Interviewer: The target is a 2Fe-2S iron-sulfur cluster binding domain-containing protein from Pseudomonadota, possibly just one domain of it: MVNVTYIDPAGASVTVGLPQGWSLMQGAVANGVDGILGECGGSCVCATCHCHVEEARLADLPAASADEVDLLDSLPEGRQANSRLACQIKASAAIEGLVVTVVPVQV

The starting design is an 82-residue minibinder: GYWRAQLAVKKKYFDDVLNIIYDLAEEWALRNPGFEIGIEVEERKKRYSIFIYPKDENDYEILKRFARRLYRRIGEWVRRNQ

This is the structural model for those sequences.
Amino acid sequence: MVNVTYIDPAGASVTVGLPQGWSLMQGAVANGVDGILGECGGSCVCATCHCHVEEARLADLPAASADEVDLLDSLPEGRQANSRLACQIKASAAIEGLVVTVVPVQV
Amino acid sequence: GYWRAQLAVKKKYFDDVLNIIYDLAEEWALRNPGFEIGIEVEERKKRYSIFIYPKDENDYEILKRFARRLYRRIGEWVRRNQ
């Protein structure tokens, strides 16, 4: 189990244990994290799983693919340096204790 | 505030994704009389951003259920056509 903390749009935090290989999106949906609607199976087409990764832990993650960057750049709220898609981050020992902040769905 | 469904699709998939959206909206309207969607599209460098909203502001809960099914259906389609 890999522990991940989600900070929801209201500022409340939820820490959940993820089986290795699960995406952060799968964990959020399975645990009812507010602000995350659903998963498109990792296809990089839905915009429901935008999150901000704590800055200190960015180097622990694989670099975002071109598809992920392109999708994030298409969002009305914009991409920040710490923006990732939760469906693209897989639970592994490297991300133990990771904290992500759910980006609320925009107008 | 209000909520709308959002997609960011590669330009090559745009026409097919629109067809899926409209097909599902027709299906949803049969089960939810009066439900109707509006669509806004913005062209980006490599993708179209598609925003879907209910024409009746009171139908946001119906739209959320629609969006969950839509995301699954589009995700499955994209995986088959990659």

Which site are we discussing?

Designer: It takes in the target's loop residues Glu39 to Thr48, a helix bearing Asp67, Asp70, Leu71, Asp73 and Ser74, the following Leu75 and Pro76, and the terminal Gln106 and Val107. Every structure and outcome here is computed, with no experiment behind it. The starting design, our first parent sequence, has no reliable predicted placement.

Interviewer: Quick sanity check on changing the binder's glutamine 6 to phenylalanine, tyrosine 71 to arginine and arginine 72 to alanine: gain, loss, or wash?

Designer: A predicted gain, making this the parent sequence. Phe6, on the first strand, lies against the target's Ala47, Ser74, Leu75 and Pro76, a largely nonpolar patch suited to a ring. On the second helix, Arg71 forms a salt bridge with the target's Glu39 and touches its Cys40, Cys46 and Thr48, while Ala72 makes a backbone hydrogen bond with Glu39. The three mutations share the credit.

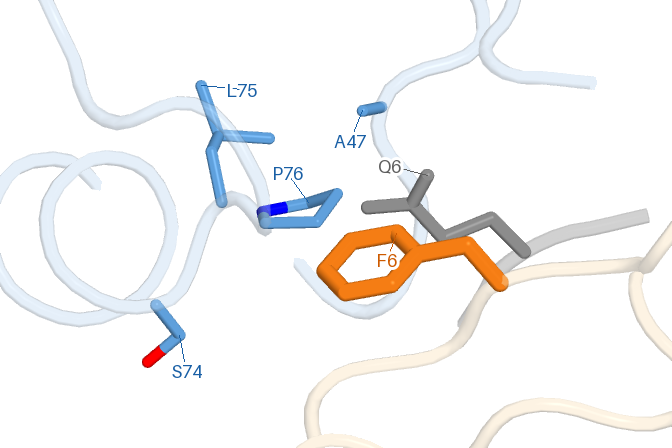
Glutamine 6 to phenylalanine, with the old side chain gray, the new one orange, and the target's Ala47, Ser74, Leu75 and Pro76 blue. Each close-up shows one of several predicted models, with close polar atoms joined by dashes; some don't hold up in repeat predictions, and the text doesn't count them.

Interviewer: Judge the phenylalanine 51 to tryptophan mutant: does binding drop?

Designer: Yes, it drops in the prediction. Either ring on the third strand meets the target's Pro76, but the binder's Phe6 loses the target's Ala47. The larger ring may displace its neighbor.

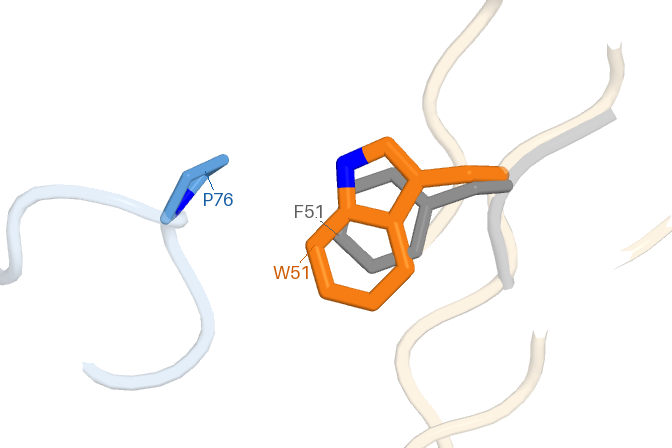
Phenylalanine 51 to tryptophan, beside the target's Pro76.

Interviewer: Explain how lysine 46 to arginine with arginine 47 to methionine changes binding.

Designer: It erodes predicted binding, and the placement becomes uncertain. In the parent sequence, the loop residue Lys46 touches the target's Asp70. Arg47, on the third strand, hydrogen-bonds to the backbone of the target's Cys44 and Asp67 and rests on its Asp70 and Leu71. Methionine cannot donate those bonds, though this pair doesn't isolate the cause.

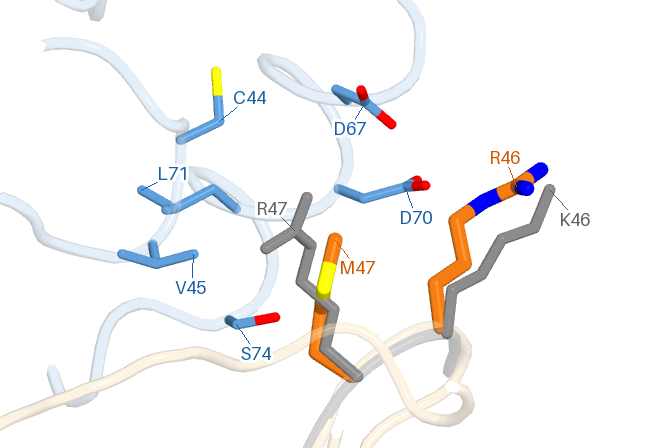
Lysine 46 to arginine and arginine 47 to methionine, overlaid on the earlier pose near the target's Cys44, Asp67, Asp70 and Leu71.

Interviewer: Would you expect alanine 8 to glutamate with valine 9 to threonine to loosen the hold?

Designer: Yes, the modelled hold loosens greatly, leaving no dependable pose. Both sit on the first strand, where Ala8 shares a backbone hydrogen bond with the target's Val45 and Val9 nestles against it. Charge and polarity probably suit that greasy spot poorly, but either mutation could be responsible.

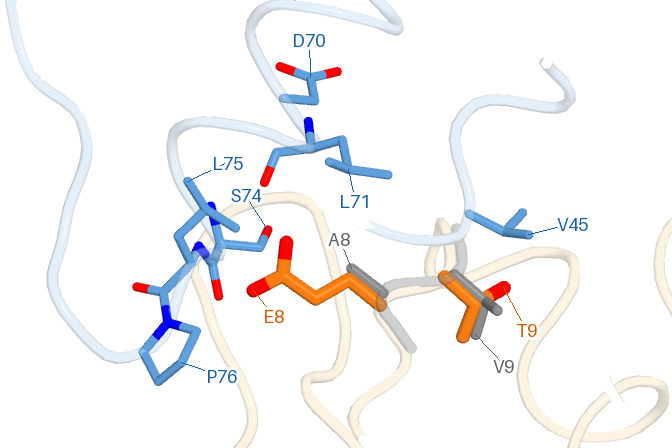
Alanine 8 to glutamate and valine 9 to threonine, overlaid on the earlier pose near the target's Val45, Asp70 and Leu71.

Interviewer: After arginine 71 to lysine, how well does it bind?

Designer: Probably about as well, by prediction, so arginine stays. Lysine loses the salt bridge to the target's Glu39 and only grazes its Cys46, Thr48 and Val107. The contacts don't explain the tolerance, though keeping a positive charge may be enough.

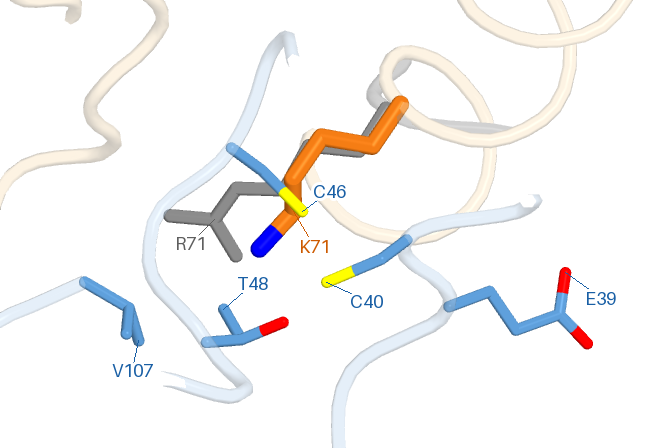
Arginine 71 to lysine, among the target's Glu39, Cys40, Cys46, Thr48 and Val107.

Interviewer: Tryptophan 3 to proline: gain, loss, or wash?

Designer: A computed gain, and it joins the parent sequence. In this loop, tryptophan leans on the target's Val107, whereas proline meets its Gln106. The binder's Ala5 and Leu63 now reach Val107, and its Arg71 hydrogen-bonds to that residue's backbone. Removing bulk seems to let the target's tail settle in.

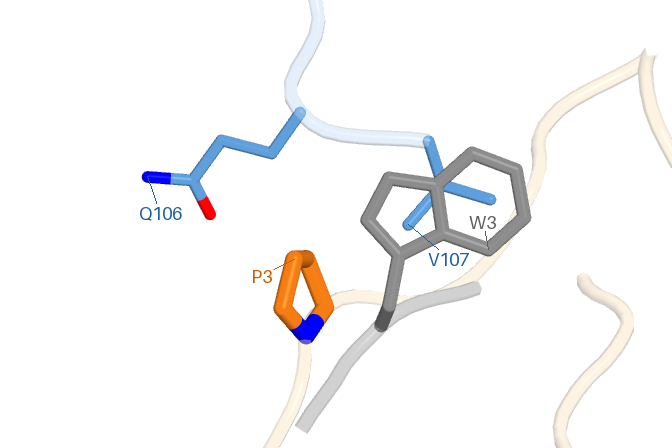
Tryptophan 3 to proline, by the target's Gln106 and Val107.

Interviewer: Judge leucine 7 to arginine with arginine 71 to proline: does binding drop?

Designer: Yes, predicted binding falls sharply, with no trustworthy placement. Leu7 on the first strand gives up a nonpolar contact with the target's Val45. Proline at 71 cannot pair with the target's Glu39 and may distort the binder's helix. Either could do the damage.

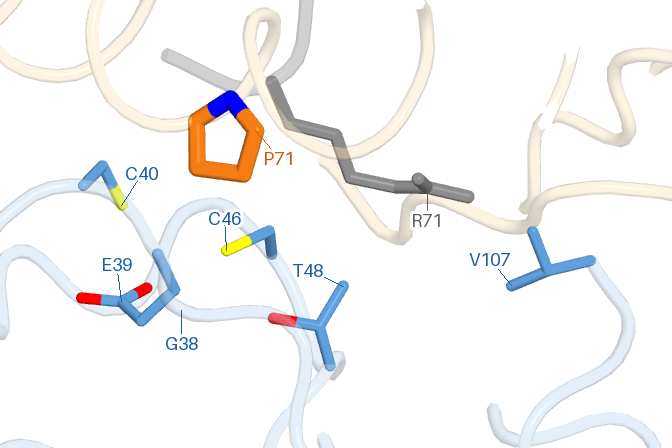
Arginine 71 to proline, near the target's Glu39, Cys46, Thr48 and Val107.

Interviewer: What does lysine 46 to glutamate do?

Designer: It severely erodes predicted binding, and the pose is no longer clear. Lysine lies against the target's Asp70, so glutamate would bring like charges together. Repulsion is the likely reason.

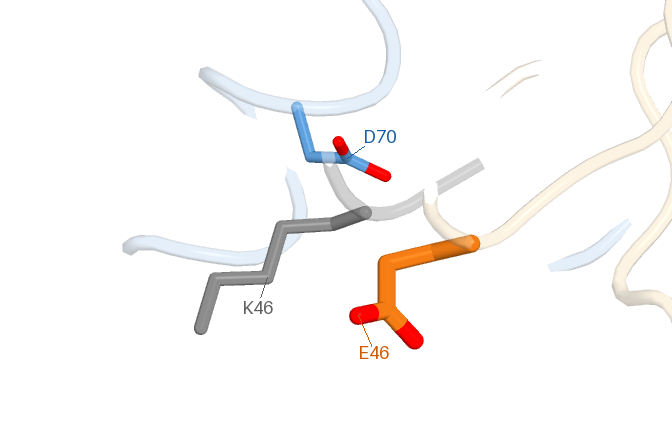
Lysine 46 to glutamate, next to the target's Asp70.

Interviewer: Would you expect arginine 47 to methionine, alone, to loosen the hold?

Designer: Yes, greatly, in the prediction. This mutation is enough by itself to unsettle the placement. Methionine offers length, but neither hydrogen bonds to the backbone of the target's Cys44 and Asp67 nor a charge to complement that acidic helix.

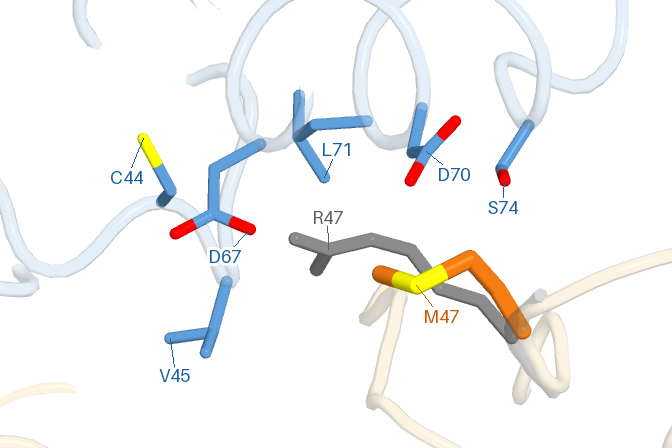
Arginine 47 to methionine, overlaid on the earlier pose near the target's Cys44, Asp67, Asp70 and Leu71.

Interviewer: After proline 3 to tryptophan, phenylalanine 6 to proline and arginine 71 to tyrosine, how well does it bind?

Designer: Much less well, the prediction says, with no convincing pose. The mutant gives up the ring against the target's Leu75 and Pro76, the charge facing its Glu39, and the small residue by its Gln106. Proline also suits strands poorly. I can't apportion the blame.

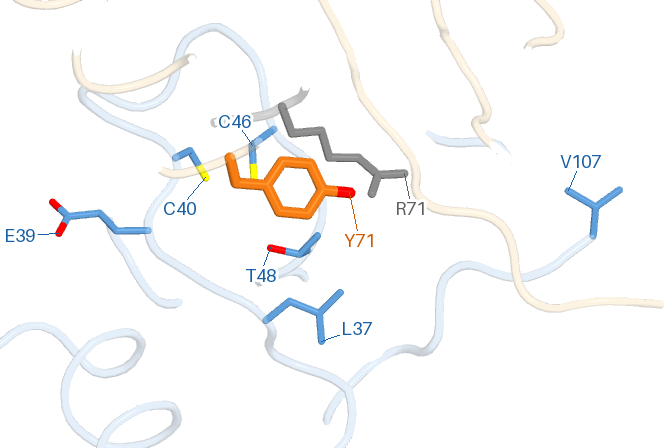
Arginine 71 to tyrosine, near the target's Glu39, Cys46, Thr48 and Val107.

Interviewer: Quick check on lysine 46 to arginine with alanine 72 to isoleucine: gain, loss, or wash?

Designer: A predicted gain, and both enter the parent sequence. Arg46 keeps lysine's contact with the target's Asp70 and adds a salt bridge. Ile72 only brushes the target's Glu39, without alanine's backbone hydrogen bond. The salt bridge is a plausible cause, but neither mutation is tested alone.

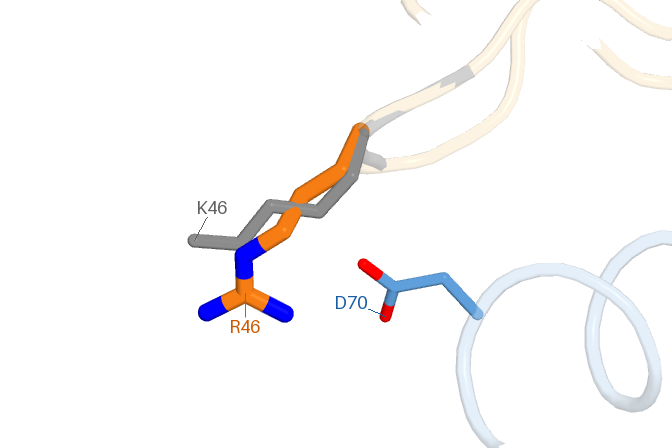
Lysine 46 to arginine, beside the target's Asp70.

Interviewer: Judge arginine 44 to lysine: does binding drop?

Designer: No, it holds about steady in the model, and arginine is retained. Both long, basic side chains reach from this loop to the target's Ser74, so little changes.

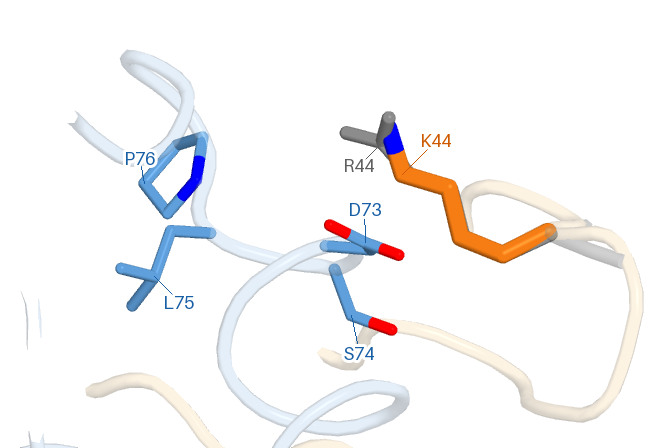
Arginine 44 to lysine, near the target's Asp73, Ser74, Leu75 and Pro76.

Interviewer: Explain briefly how lysine 10 to glutamine changes binding.

Designer: It cuts predicted binding heavily. Lys10, on the first strand, forms a salt bridge with the target's Asp67, while neutral glutamine merely skims Asp67 and Val45. The binder's Ile72 gains a contact, but its Ala5, Leu7 and Arg44 lose theirs, suggesting that the charge pair steadies the wider interface.

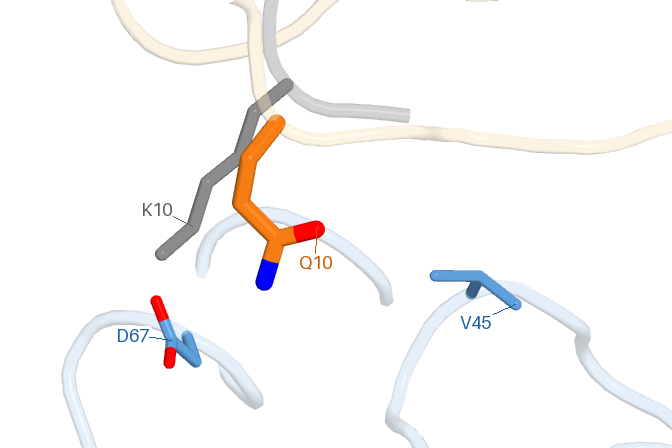
Lysine 10 to glutamine, by the target's Val45 and Asp67.

Interviewer: Would you expect arginine 71 to phenylalanine to loosen the hold?

Designer: Yes, the computed hold is far looser. The ring still touches the target's Glu39 and Thr48, but the salt bridge and the hydrogen bond to its Val107 vanish. The binder's Tyr60 and Leu63 also lose the target's tail. Since lysine is tolerated here, positive charge probably matters more than bulk.

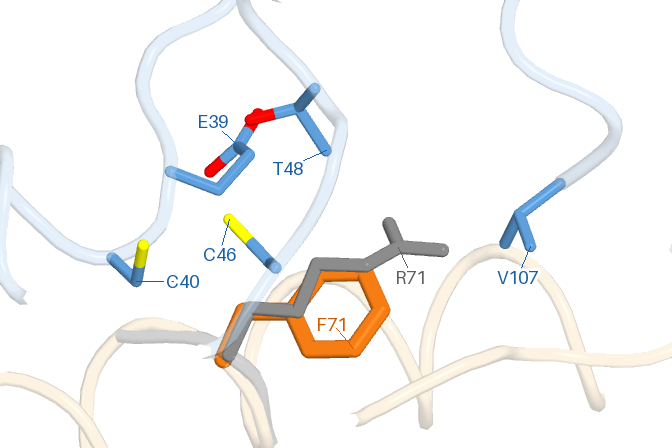
Arginine 71 to phenylalanine, among the target's Glu39, Cys46, Thr48 and Val107.

Interviewer: After valine 78 to alanine, how well does it bind?

Designer: Probably less well, going by the prediction. Val78, on the second helix, covers the target's Ser43 and Val45, while alanine scarcely reaches Ser43. The binder's Leu7 and Val9 lose Val45, and its Arg79 loses a hydrogen bond to the target's Gly41. New contacts from the binder's Ile72 and Ile74 apparently don't compensate.

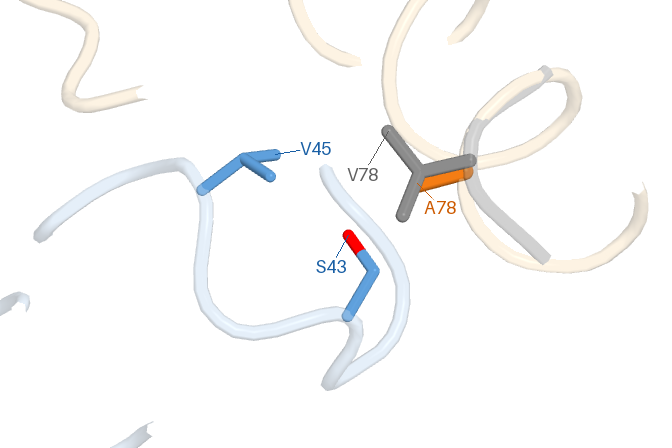
Valine 78 to alanine, near the target's Ser43 and Val45.

Interviewer: Serine 49 to alanine: gain, loss, or wash?

Designer: A modelled gain, carried into the parent sequence. This third-strand position gives up a hydrogen bond to the backbone of the target's Ser74, keeping only a faint touch. However, the binder's Arg44 now bonds to that backbone, and its Phe6 reaches the target's Leu71. Dropping the hydroxyl may let its neighbors fit better.

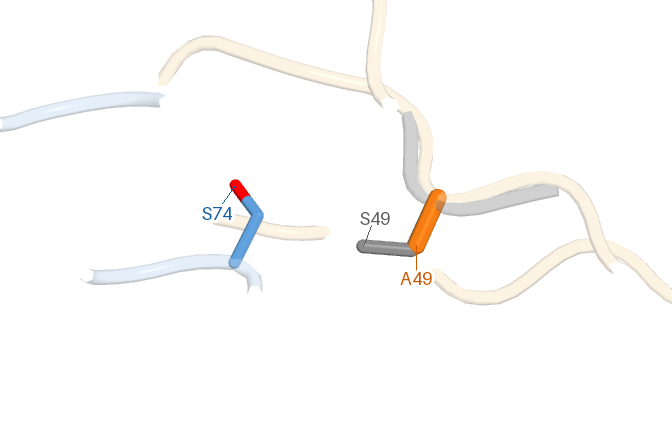
Serine 49 to alanine, beside the target's Ser74.

Interviewer: Judge proline 3 to tryptophan by itself: does binding drop?

Designer: Yes, it is predicted to drop. Proline by now only grazes the target's Gln106 and Val107. Tryptophan presses on Val107, but the binder's Leu63 and Arg71 lose that residue, and its Phe6 loses the target's Leu71. One bulky contact seems to cost several others.

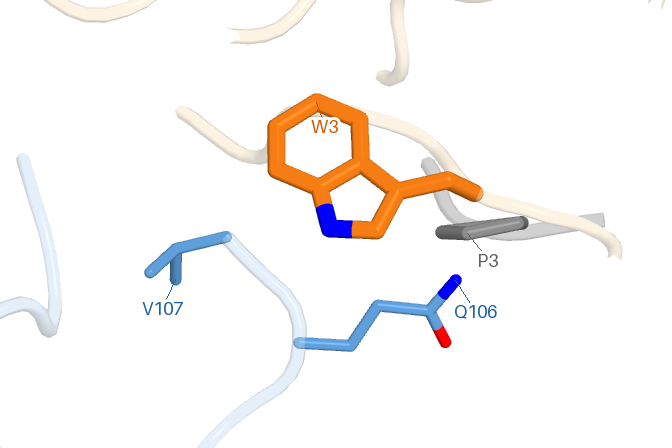
Proline 3 to tryptophan, by the target's Gln106 and Val107.

Interviewer: What does valine 78 to glycine do to binding?

Designer: It erodes predicted binding badly. Glycine keeps no steady contact where valine meets the target's Ser43 and Val45. The binder's Phe6, Leu7 and Arg79 lose interactions, despite gains at its Ala67, Arg68 and Ile72. Together with alanine, this suggests the spot needs filling, and glycine may also weaken the helix.

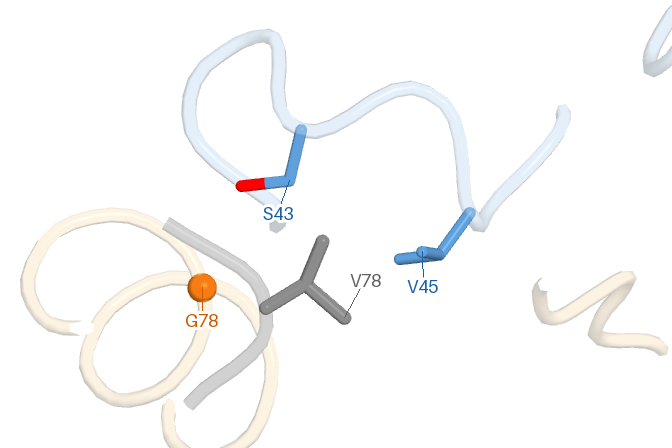
Valine 78 to glycine, near the target's Ser43 and Val45.

Interviewer: Would you expect isoleucine 74 to valine to loosen the hold?

Designer: No, the predicted hold is about the same, so isoleucine stays. Either residue on the second helix only just reaches the target's Val45. The binder's Ile72 gains contact with the target's Glu39, to little apparent effect.

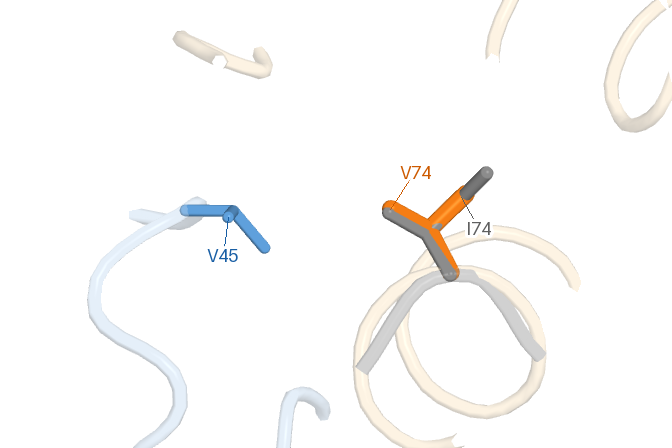
Isoleucine 74 to valine, near the target's Val45.

Interviewer: Which design comes out best overall?

Designer: The parent sequence carrying Pro3, Phe6, Arg46, Ala49, Arg71 and Ile72: GYPRAFLAVKKKYFDDVLNIIYDLAEEWALRNPGFEIGIEVEERKRRYAIFIYPKDENDYEILKRFARRLRIRIGEWVRRNQ

Its predicted interface is confident and far better than the starting design's.

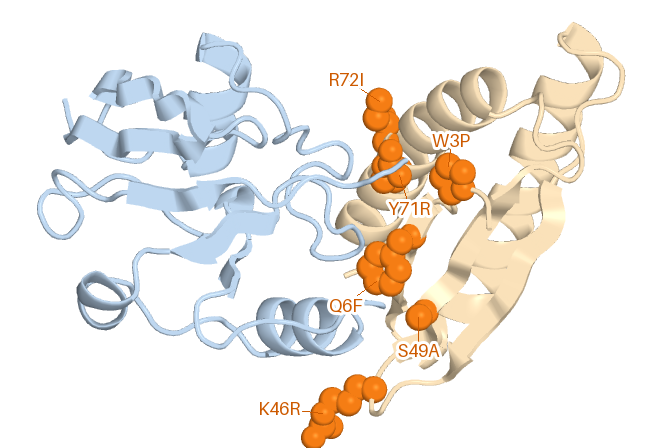
The final complex, with the target pale blue, the binder pale orange, and side chains that differ from the start as orange spheres.

Interviewer: So what does this target want from a binder?

Designer: The predictions favor positive side chains facing its acidic residues: the binder's Lys10 and Arg47 at Asp67, arginine or lysine at 71 by Glu39, and a basic residue at 46 by Asp70, although that last salt bridge is absent from the final model. The binder's Arg47 and Arg79 also supply hydrogen bonds to the target's backbone.

Between those charges, they favor nonpolar contact. The binder's Leu7, Val9 and Val78 surround the target's Val45, with Ala8 bonding to its backbone, and the binder's Phe6 and Phe51 meet the patch around the target's Pro76. Proline suits binder position 3, and alanine suits 49. They disfavor tryptophan at 3 or 51, an acid at 46, loss of charge at 10, 47 or 71, and shrinking Val78.